# Replacements in a nanobody designed against RraA

The target was the regulator of RNase E activity RraA from an unclassified Bosea.

Target sequence: MNTQNLPSRPGPITVCAQLGDAARVMPPYLQFQTQPKRYRGRVATLSVFGGNRALDDALRNVCQDRVVVIDAQSQTLTSFFGQAQLGHALAGKVRAIVLFGAICGPSKLKEAVIPIIAMGITPRMAPSGSGTLIRHHFMTEIGPIQDEGPDNGQPGDYIVGSENGHVICKTTDYARVFGQNAL

Starting nanobody, numbered sequentially along its chain: QVQLQESGGGLVQAGGSLRLSCAVSGSINSGLDFDWYRQAPGKQRELVASLFGIDYTEYADSVKGRFTITRDNAKNTVYLQMNSLKPEDTAVYYCHAEDLKVGNPDNFDDYWGQGTQVTVSS

Folding the sequences together gives this model.
């Protein structure tokens, strides 16, 4: 393989071209809600049920240096992600948010310094308080999306996104083709 | 366009310290992430330190505990403080920036400096 002219940090079109079927194109209804429109990184997955406390704690404490993919069950009439969640994500040093669901309060979120990608906007925020614990794996219409799992030894997913689209692949496939330094 | 200019390289004895600077100029915005890379003769370029988001830093295992990346926004400068230098740290060091807002949507390898030589003698 001739890698001398490959970019060290490719965007989604190049990832698709080089990885072929190992790259999975994420659904086009995921749209940027912020001015930053480029992101990449290892995935953390959070599934949200009922309330925001478990999400808030996870964003602040266990998602450092991750693109956090949030499974809100594709609910678009009630949001689990607003200004408070952005605050927790920033404090937790999250790279970006990819929400299978809707945001609340877009006027505040558009000024975020990290990208937020979501299905849309709703004025209804989920109740604050308790909620069900987040899982590190969930199914989507494009198949499972996985954290890097220390207990099972399997690599997690890597995601690359821009205004050209959003692509997910195994971290090991990404590193094999683009090099460990591209991570 | 953003321009990056490294400085502060030179010859230093093993165990010594150097601070590299990366001056950032041109059309600067708050959405820049920064890295330092190095390349020794005959070797591939390797990532040394990263600074992204507000203040998240990460380091290669070979330099962890000895090198520190920092940013001074008032001076538009990124630094690499290198302590306890070893002969294997000898390389050309490159500053790199990634623009999250207006950069190329399919090549995130936006801006490179020209490099500064660091030589660590035994």
């Amino acid at each position: 393989m001739n890698t001398q002219n490959l970019p060290s940090r490719p965007g989604p079109i190049t990832v698709c071209a080089q990885l072929g079927d190992a790259a999975r194109v994420m659904p086009p209804y995921l749209q940027f809600q912020t001015q930053p429109k480029r992101y990449r990184g290892r995935v953390a997955t959070l599934s949200v049920f009922g309330g925001n406390r478990a999400l808030d704690d996870a964003l602040r404490n266990v998602c450092q240096d991750r693109v956090v993919v949030i499974d809100a069950q594709s609910q678009t009439l009630t949001s689990f992600f607003g200004q408070a969640q952005l605050g927790h994500a920033l404090a937790g040093k999250v790279r970006a948010i990819v929400l299978f669901g809707a945001i609340c309060g877009p006027s505040k979120l558009k000024e975020a310094v990290i990208p937020i990608i979501a299905m849309g906007i709703t004025p209804r925020m989920a109740p604050s308080g308790s909620g069900t614990l987040i899982r590190h794996h969930f199914m989507t219409e494009i198949g499972p999306i996985q954290d890097e799992g220390p207990d099972n030894g399997q690599p997690g997913d890597y995601i690359v996104g821009s205004e050209n689209g959003h692509v997910i692949c195994k971290t090991t496939d990404y590193a094999r083709v683009f090099g460990q330094n591209a991570l | 366009q953003v321009q990056l200019q490294e400085s502060g390289g030179g010859l230093v004895q093993a165990g010594g310290s150097l601070r590299l600077s990366c001056a950032v100029s041109g059309s600067i915005n708050s959405g820049l992430d920064f890295d330092w890379y190095r390349q020794a003769p005959g070797k591939q370029r390797e990532l040394v330190a990263s600074l992204f988001g507000i203040d998240y830093t990460e380091y290669a295992d070979s330099v962890k505990g000895r090198f520190t990346i920092t940013r001074d926004n008032a001076k538009n400068t990124v630094y690499l403080q290198m302590n306890s230098l070893k002969p294997e740290d000898t390389a050309v060091y490159y500053c790199h920036a990634e623009d999250l807002k207006v950069g190329n949507p399919d090549n995130f390898d936006d801006y490179w400096g020209q490099g500064t030589q660091v030589t660590v003698s035994s």

All structures described here were computer models of the nanobody with its target, and the binding outcomes were predicted from them rather than measured.

## The CDR3 loop

The first mutant carried D99G in CDR3, where the aspartate had hydrogen-bonded through its backbone to target R38. In silico, it underperformed the parent sequence by a wide margin. No reliable bound arrangement emerged, so no contacts could be assigned to the glycine. Because glycine can make the same backbone bond, the cause may have been added flexibility, or the loss of a side chain that helped shape the loop.

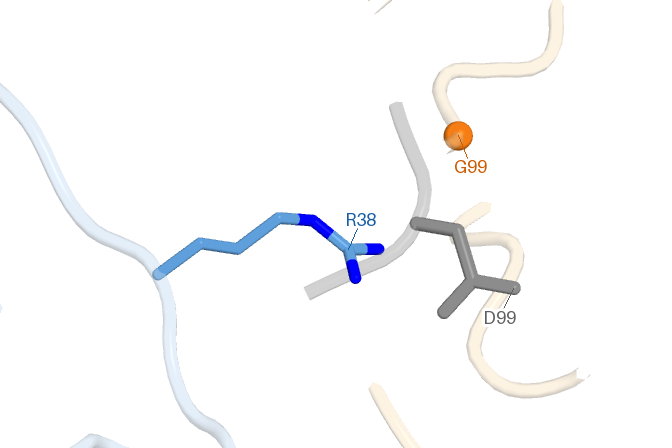
D99G beside target R38, with the old side chain in gray, the new one in orange and target residues in blue. Only one of the repeated predictions is pictured each time, with dashes for its possible hydrogen bonds; only those that persist from model to model count as bonds in the text.

F108P replaced a CDR3 phenylalanine that lay against target R9, G11, R38, R40, V160 and S162, while its backbone hydrogen-bonded to the backbone of R9 and to R38. This mutant underperformed severely in silico, and its position on the target could not be settled. Proline lacks both the broad aromatic ring and a backbone NH, and it restricts how the chain can bend. It may therefore have disturbed the packing and the backbone pairing together.

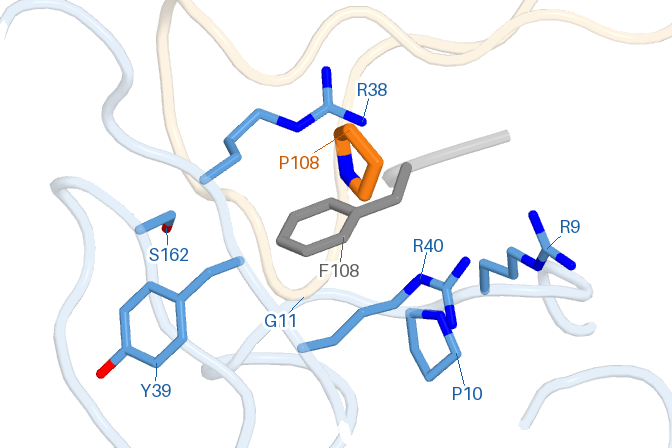
F108P, with the mutant laid onto the parent's pose, among target R9, G11, R38, R40, S162 and their neighbors.

The binder's N104 only grazed target R38 before the replacement N104R. The computed result was a large underperformance, with no trustworthy model of the complex. A long, positive side chain next to a target arginine could have been repelled, although the faint original contact offered little evidence on the cause.

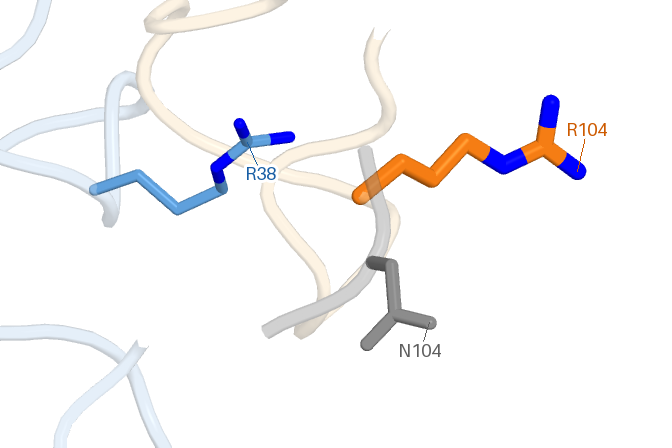
N104R near target R38, with the mutant superimposed on the parent's pose.

N107G removed a CDR3 side chain that had rested on target P7. The mutant fell far below the parent sequence in silico and yielded no dependable binding geometry. Besides giving up that packing, glycine may have loosened the chain between the binder's D106 and F108, both of which paired with the target's backbone.

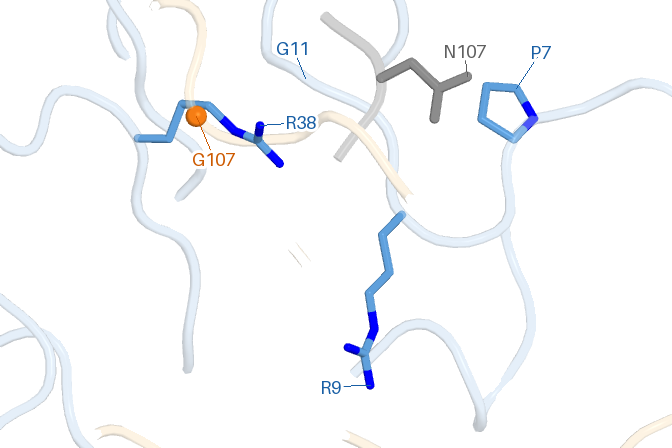
N107G overlaid on the parent's pose, with target P7, R9, G11 and R38.

In the P105F mutant, phenylalanine took the place of a proline that packed against target E163 and N164 and made a backbone hydrogen bond to target S162. It underperformed heavily in silico. The modeling gave no clear placement for the nanobody. Proline probably helped fix the bend of CDR3, something a larger residue with a freer backbone would do less well.

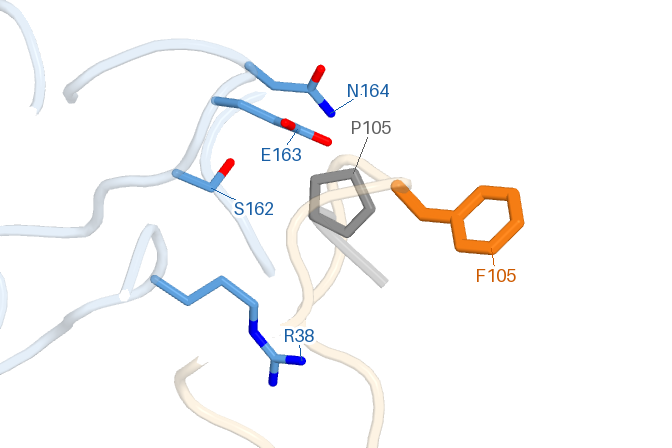
P105F placed on the parent's pose, beside target R38, S162, E163 and N164.

K101T shortened a CDR3 lysine that leaned on target P36. In silico underperformance was again large, and the complex was too uncertain to show new contacts. Threonine might have been too short to reach the proline, or its branching might have strained the loop, but the modest original contact did not explain so large an effect. None of these CDR3 replacements was retained.

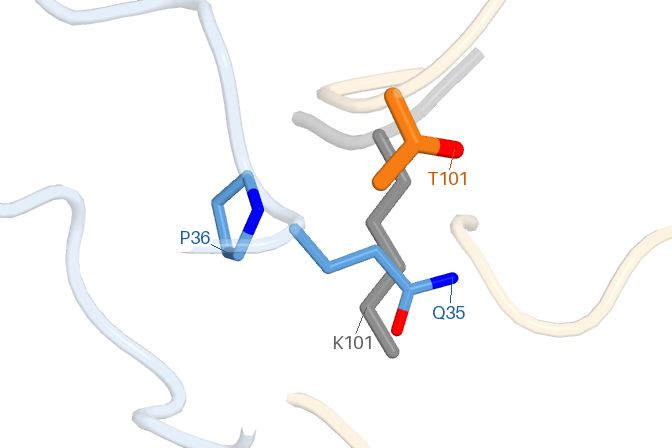
K101T next to target Q35 and P36.

## CDR1 and the aromatic residue of CDR3

G31Y put a tyrosine into CDR1, at a glycine that had no persistent contact with the target. This mutant outperformed the parent sequence in silico. The new ring packed against target Q35, P36 and V113, and framework L47 gained packing on target N181. Proline and valine offer nonpolar surfaces that suit an aromatic ring, so the tyrosine probably helped by covering a patch that glycine could not reach. The mutant became the parent sequence.

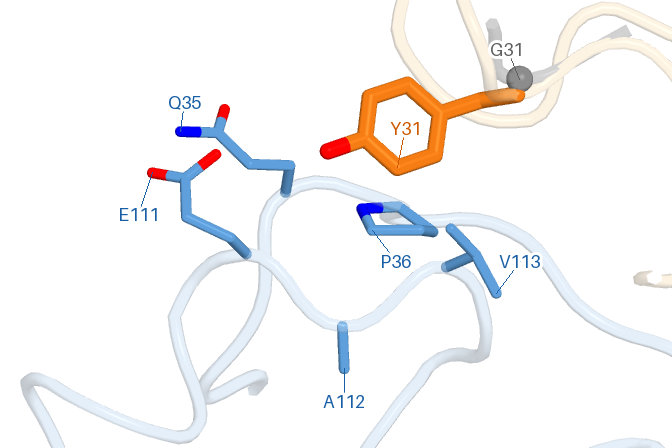
G31Y with target Q35, P36, E111, A112 and V113.

On this background, F108A cut down to a methyl group the CDR3 ring that lay among target R9, G11, R38, R40, V160 and S162. The mutant underperformed in silico and was set aside. Alanine kept no lasting contact, not even the backbone pairing with target R9. Elsewhere in the loop, G103 and N104 formed hydrogen bonds to target E163 and N164, respectively, while N104 lost its bond to target R38 and P105 its bond to target S162. The ring thus seemed to hold the neighboring residues in place as well as make contacts of its own.

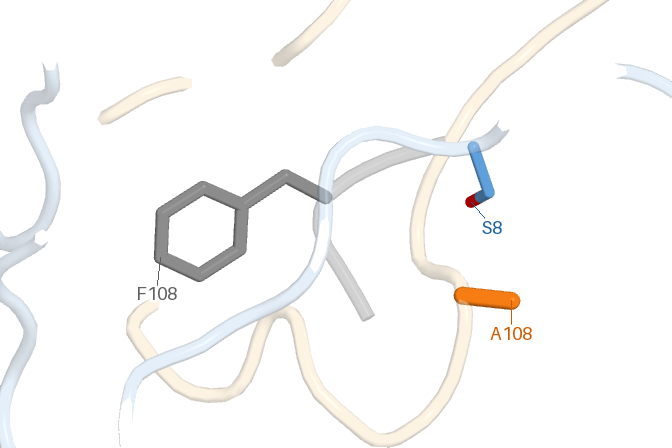
F108A near target S8, with the parent laid onto the mutant's pose.

## CDR2 and the middle of CDR3

The CDR2 replacement F52R changed a phenylalanine that packed against target R95. In silico, the arginine mutant outperformed the parent sequence. R52 still packed on target R95 and added a salt bridge to target D65, although L100 in CDR3 lost its packing on target R38. The salt bridge apparently outweighed the cost of bringing a positive charge close to R95. Arginine's long chain and flat tip can preserve some of the packing of a ring while pairing with an acid. F52R was carried forward with G31Y.

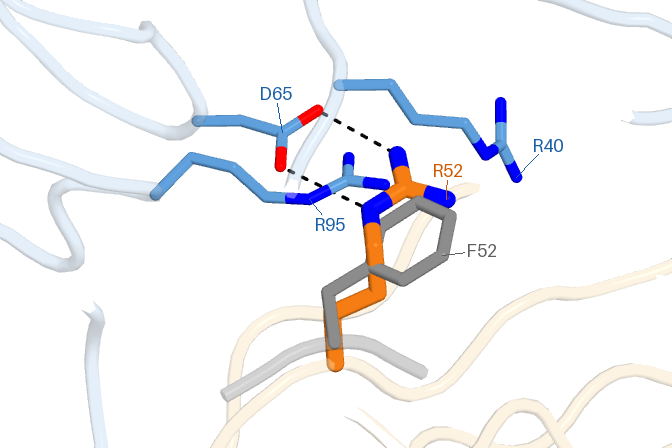
F52R among target R40, D65 and R95.

F108A was then made in the parent sequence containing R52, where the phenylalanine still paired with the backbone of target R9 and covered the same patch. It underperformed in silico here too, and A108 had no stable contact. The binder's Y31 gained hydrogen bonds to target E111, and its Y56 to target D65, but Y37 lost its bond to target R9, and D99 and N104 lost theirs to target R38. New polar contacts in the other loops evidently did not make up for a poorly seated CDR3.

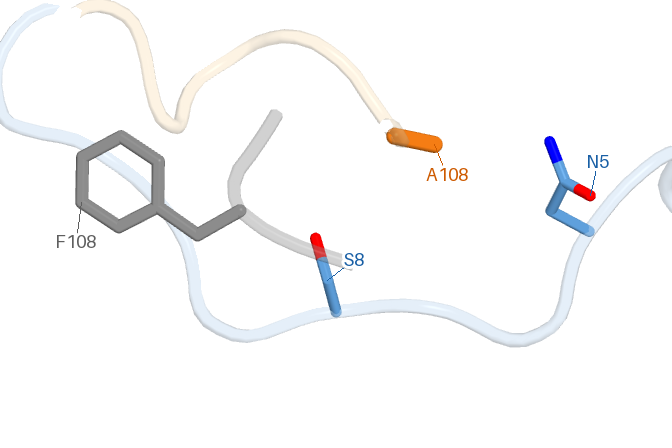
F108A with target N5 and S8, the parent being superimposed on the mutant's pose.

G103T added a branched side chain at a CDR3 glycine that just brushed target R38. The parent sequence outperformed this mutant by a wide margin in silico. T103 packed on target E163 and hydrogen-bonded to it, and the binder's D106 gained a bond to target N164. However, the backbone bonds from N104 to target R38 and from P105 to target S162 disappeared, as did the packing of P105 on E163. Glycine may have permitted a turn that threonine could not adopt, so that the new contacts came at the expense of the loop's fit.

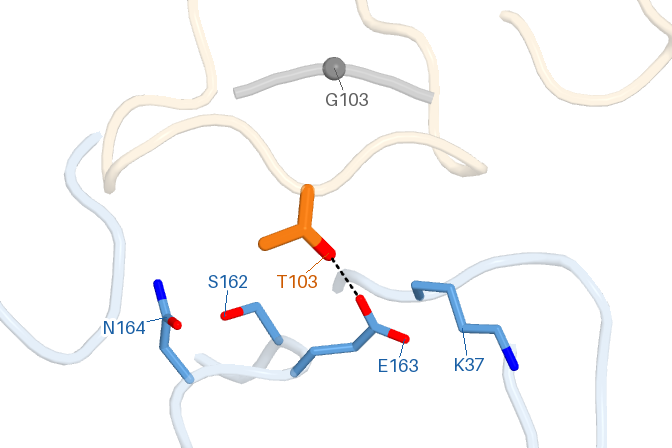
G103T beside target K37, S162, E163 and N164, with the parent overlaid on the mutant's pose.

Y56S exchanged a CDR2 tyrosine that packed across target Q64, D65 and K93 for a small polar residue. The outcome in silico was underperformance, and the tyrosine was kept. Serine hydrogen-bonded to target D65 but supplied none of the former packing. In addition, the binder's R52 came close to the similarly charged target R9, and P105 lost its packing on target E163. An exposed hydrogen bond, which competes with water, was probably worth less than the surface covered by the ring.

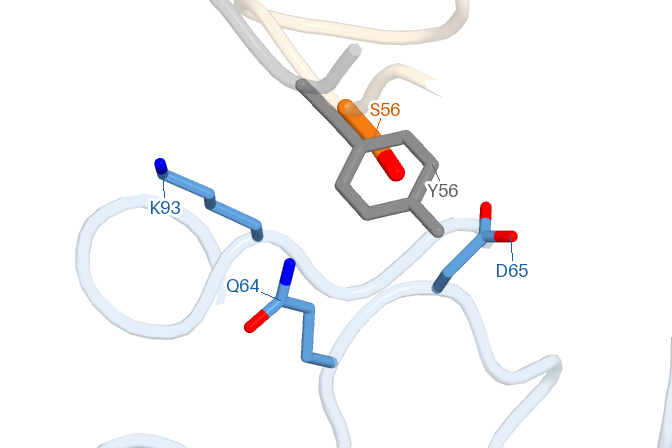
Y56S facing target Q64, D65 and K93.

G53T replaced a CDR2 glycine that made no consistent contact with the target. The mutant outperformed the parent sequence in silico and took its place. Threonine itself made only marginal contact with target V113. The adjacent binder residue, I54, now packed on target K93 and bonded to it through its backbone, replacing a salt bridge from the binder's D55. Framework Y37 gained packing on target N181, and D109 in CDR3 lost a bond to the backbone of target S8. The benefit was probably indirect, with threonine steadying CDR2 in a shape that brought I54 against the target.

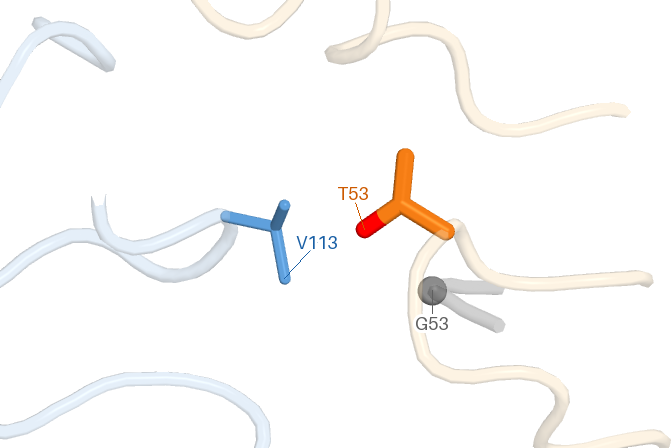
G53T and target V113.

Y56S was also examined with T53 in place, the tyrosine still spanning target Q64, D65 and K93. Once more, the serine mutant underperformed in silico and was not kept. S56 hydrogen-bonded to target D65 and this time retained packing on K93. The binder's R52 approached target R40, another positive charge, and framework Y37 lost its contacts with target R9 and N181. Changes so far from the replacement suggested that the ring helped set the orientation of the whole nanobody.

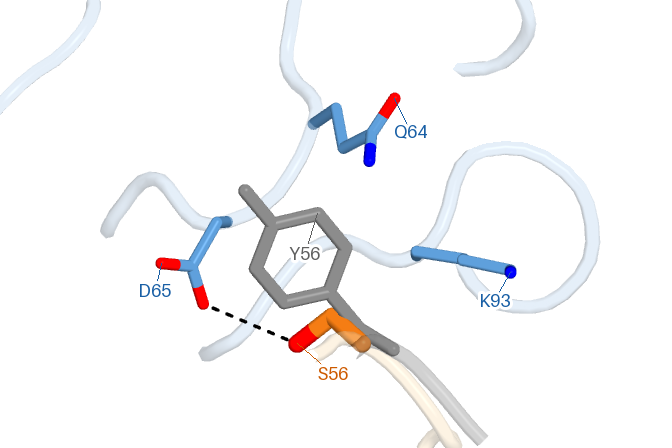
Y56S in the T53 background, with target Q64, D65 and K93.

## The C-terminal side of CDR3

In the parent sequence carrying Y31, R52 and T53, F108A removed the ring from its site against target R9, G11, R38, R40, V160 and S162. This mutant underperformed in silico, leaving the parent sequence unchanged. Alanine scarcely reached target R38. The binder's E98 and L100 gained contacts with R38, and H96 traded packing on target R9 for a bond to target S8, while Y37 lost its hydrogen bonds to target R9 and N181. The rearrangements differed between backgrounds, but the outcome held, pointing to the missing ring as the common cause.

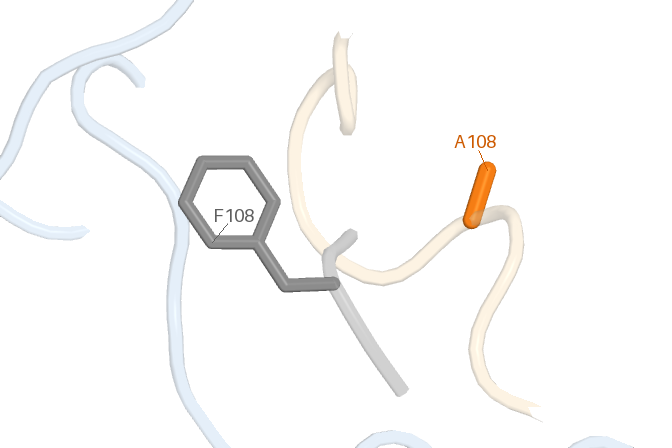
F108A with the parent laid onto the mutant's pose, where no target residue was close enough to be drawn.

D110Q neutralized a CDR3 aspartate that formed a salt bridge with target R38. In silico, the mutant performed about on a par with the parent sequence, and it was not adopted. Glutamine instead hydrogen-bonded to the backbone of target P7 and packed on target R9. The binder gained a salt bridge from D33 to target R95 and packing from Q44 and R45 onto target N5 and L6, respectively. It lost the salt bridge from D35 to target R9 and the contacts of Y37 with target N181. These gains and losses appeared to cancel.

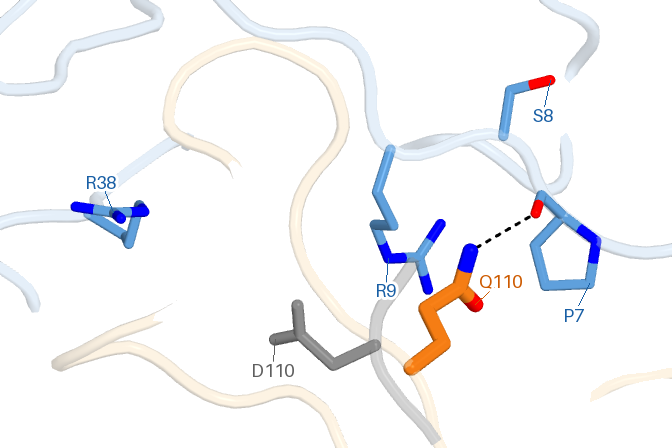
D110Q with target P7, S8, R9 and R38.

## The complete interface

The best design combined G31Y, F52R and G53T. It far outperformed the starting nanobody in silico, and its interface was modeled with confidence.

Final sequence: QVQLQESGGGLVQAGGSLRLSCAVSGSINSYLDFDWYRQAPGKQRELVASLRTIDYTEYADSVKGRFTITRDNAKNTVYLQMNSLKPEDTAVYYCHAEDLKVGNPDNFDDYWGQGTQVTVSS

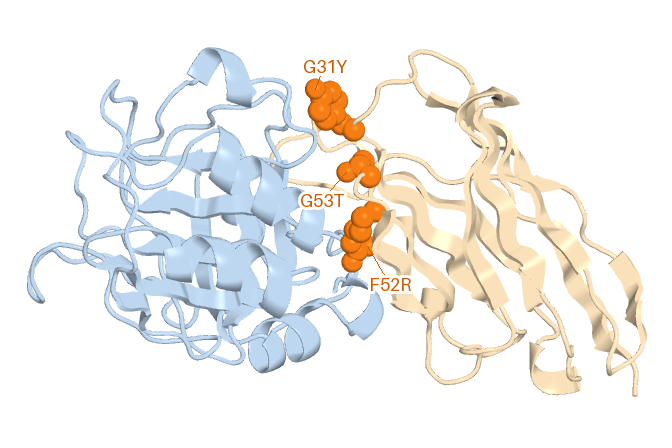
The whole final complex, with the target in pale blue, the binder in pale orange and the side chains that differ from the start as orange spheres.

The predictions favored a binder anchored by its original CDR3, with a large aromatic side chain at position 108 against target R9, G11, R38, R40, V160 and S162. Around that ring, the binder's L100, D106 and F108 paired with the target's backbone, and D99, N104, P105 and N107 added backbone hydrogen bonds. Acidic D35, E98 and D110 met the target's cluster of R9, R38 and R40. D35 and E98 were never varied, and position 110 tolerated a neutral amide. Outside CDR3, the models preferred tyrosine at 31 over target Q35, P36 and V113, arginine at 52 to pair with target D65, threonine at 53 probably to shape CDR2, and tyrosine at 56 across target Q64, D65 and K93.

The predictions disfavored removing the rings at binder positions 56 and 108, introducing glycine at 99 or 107, and replacing G103 or P105 with bulkier residues. Threonine at 101 and arginine at 104 were also strongly disfavored. Overall, predicted binding improved when CDR1 and CDR2 gained packing or a complementary charge and the CDR3 sequence was left intact.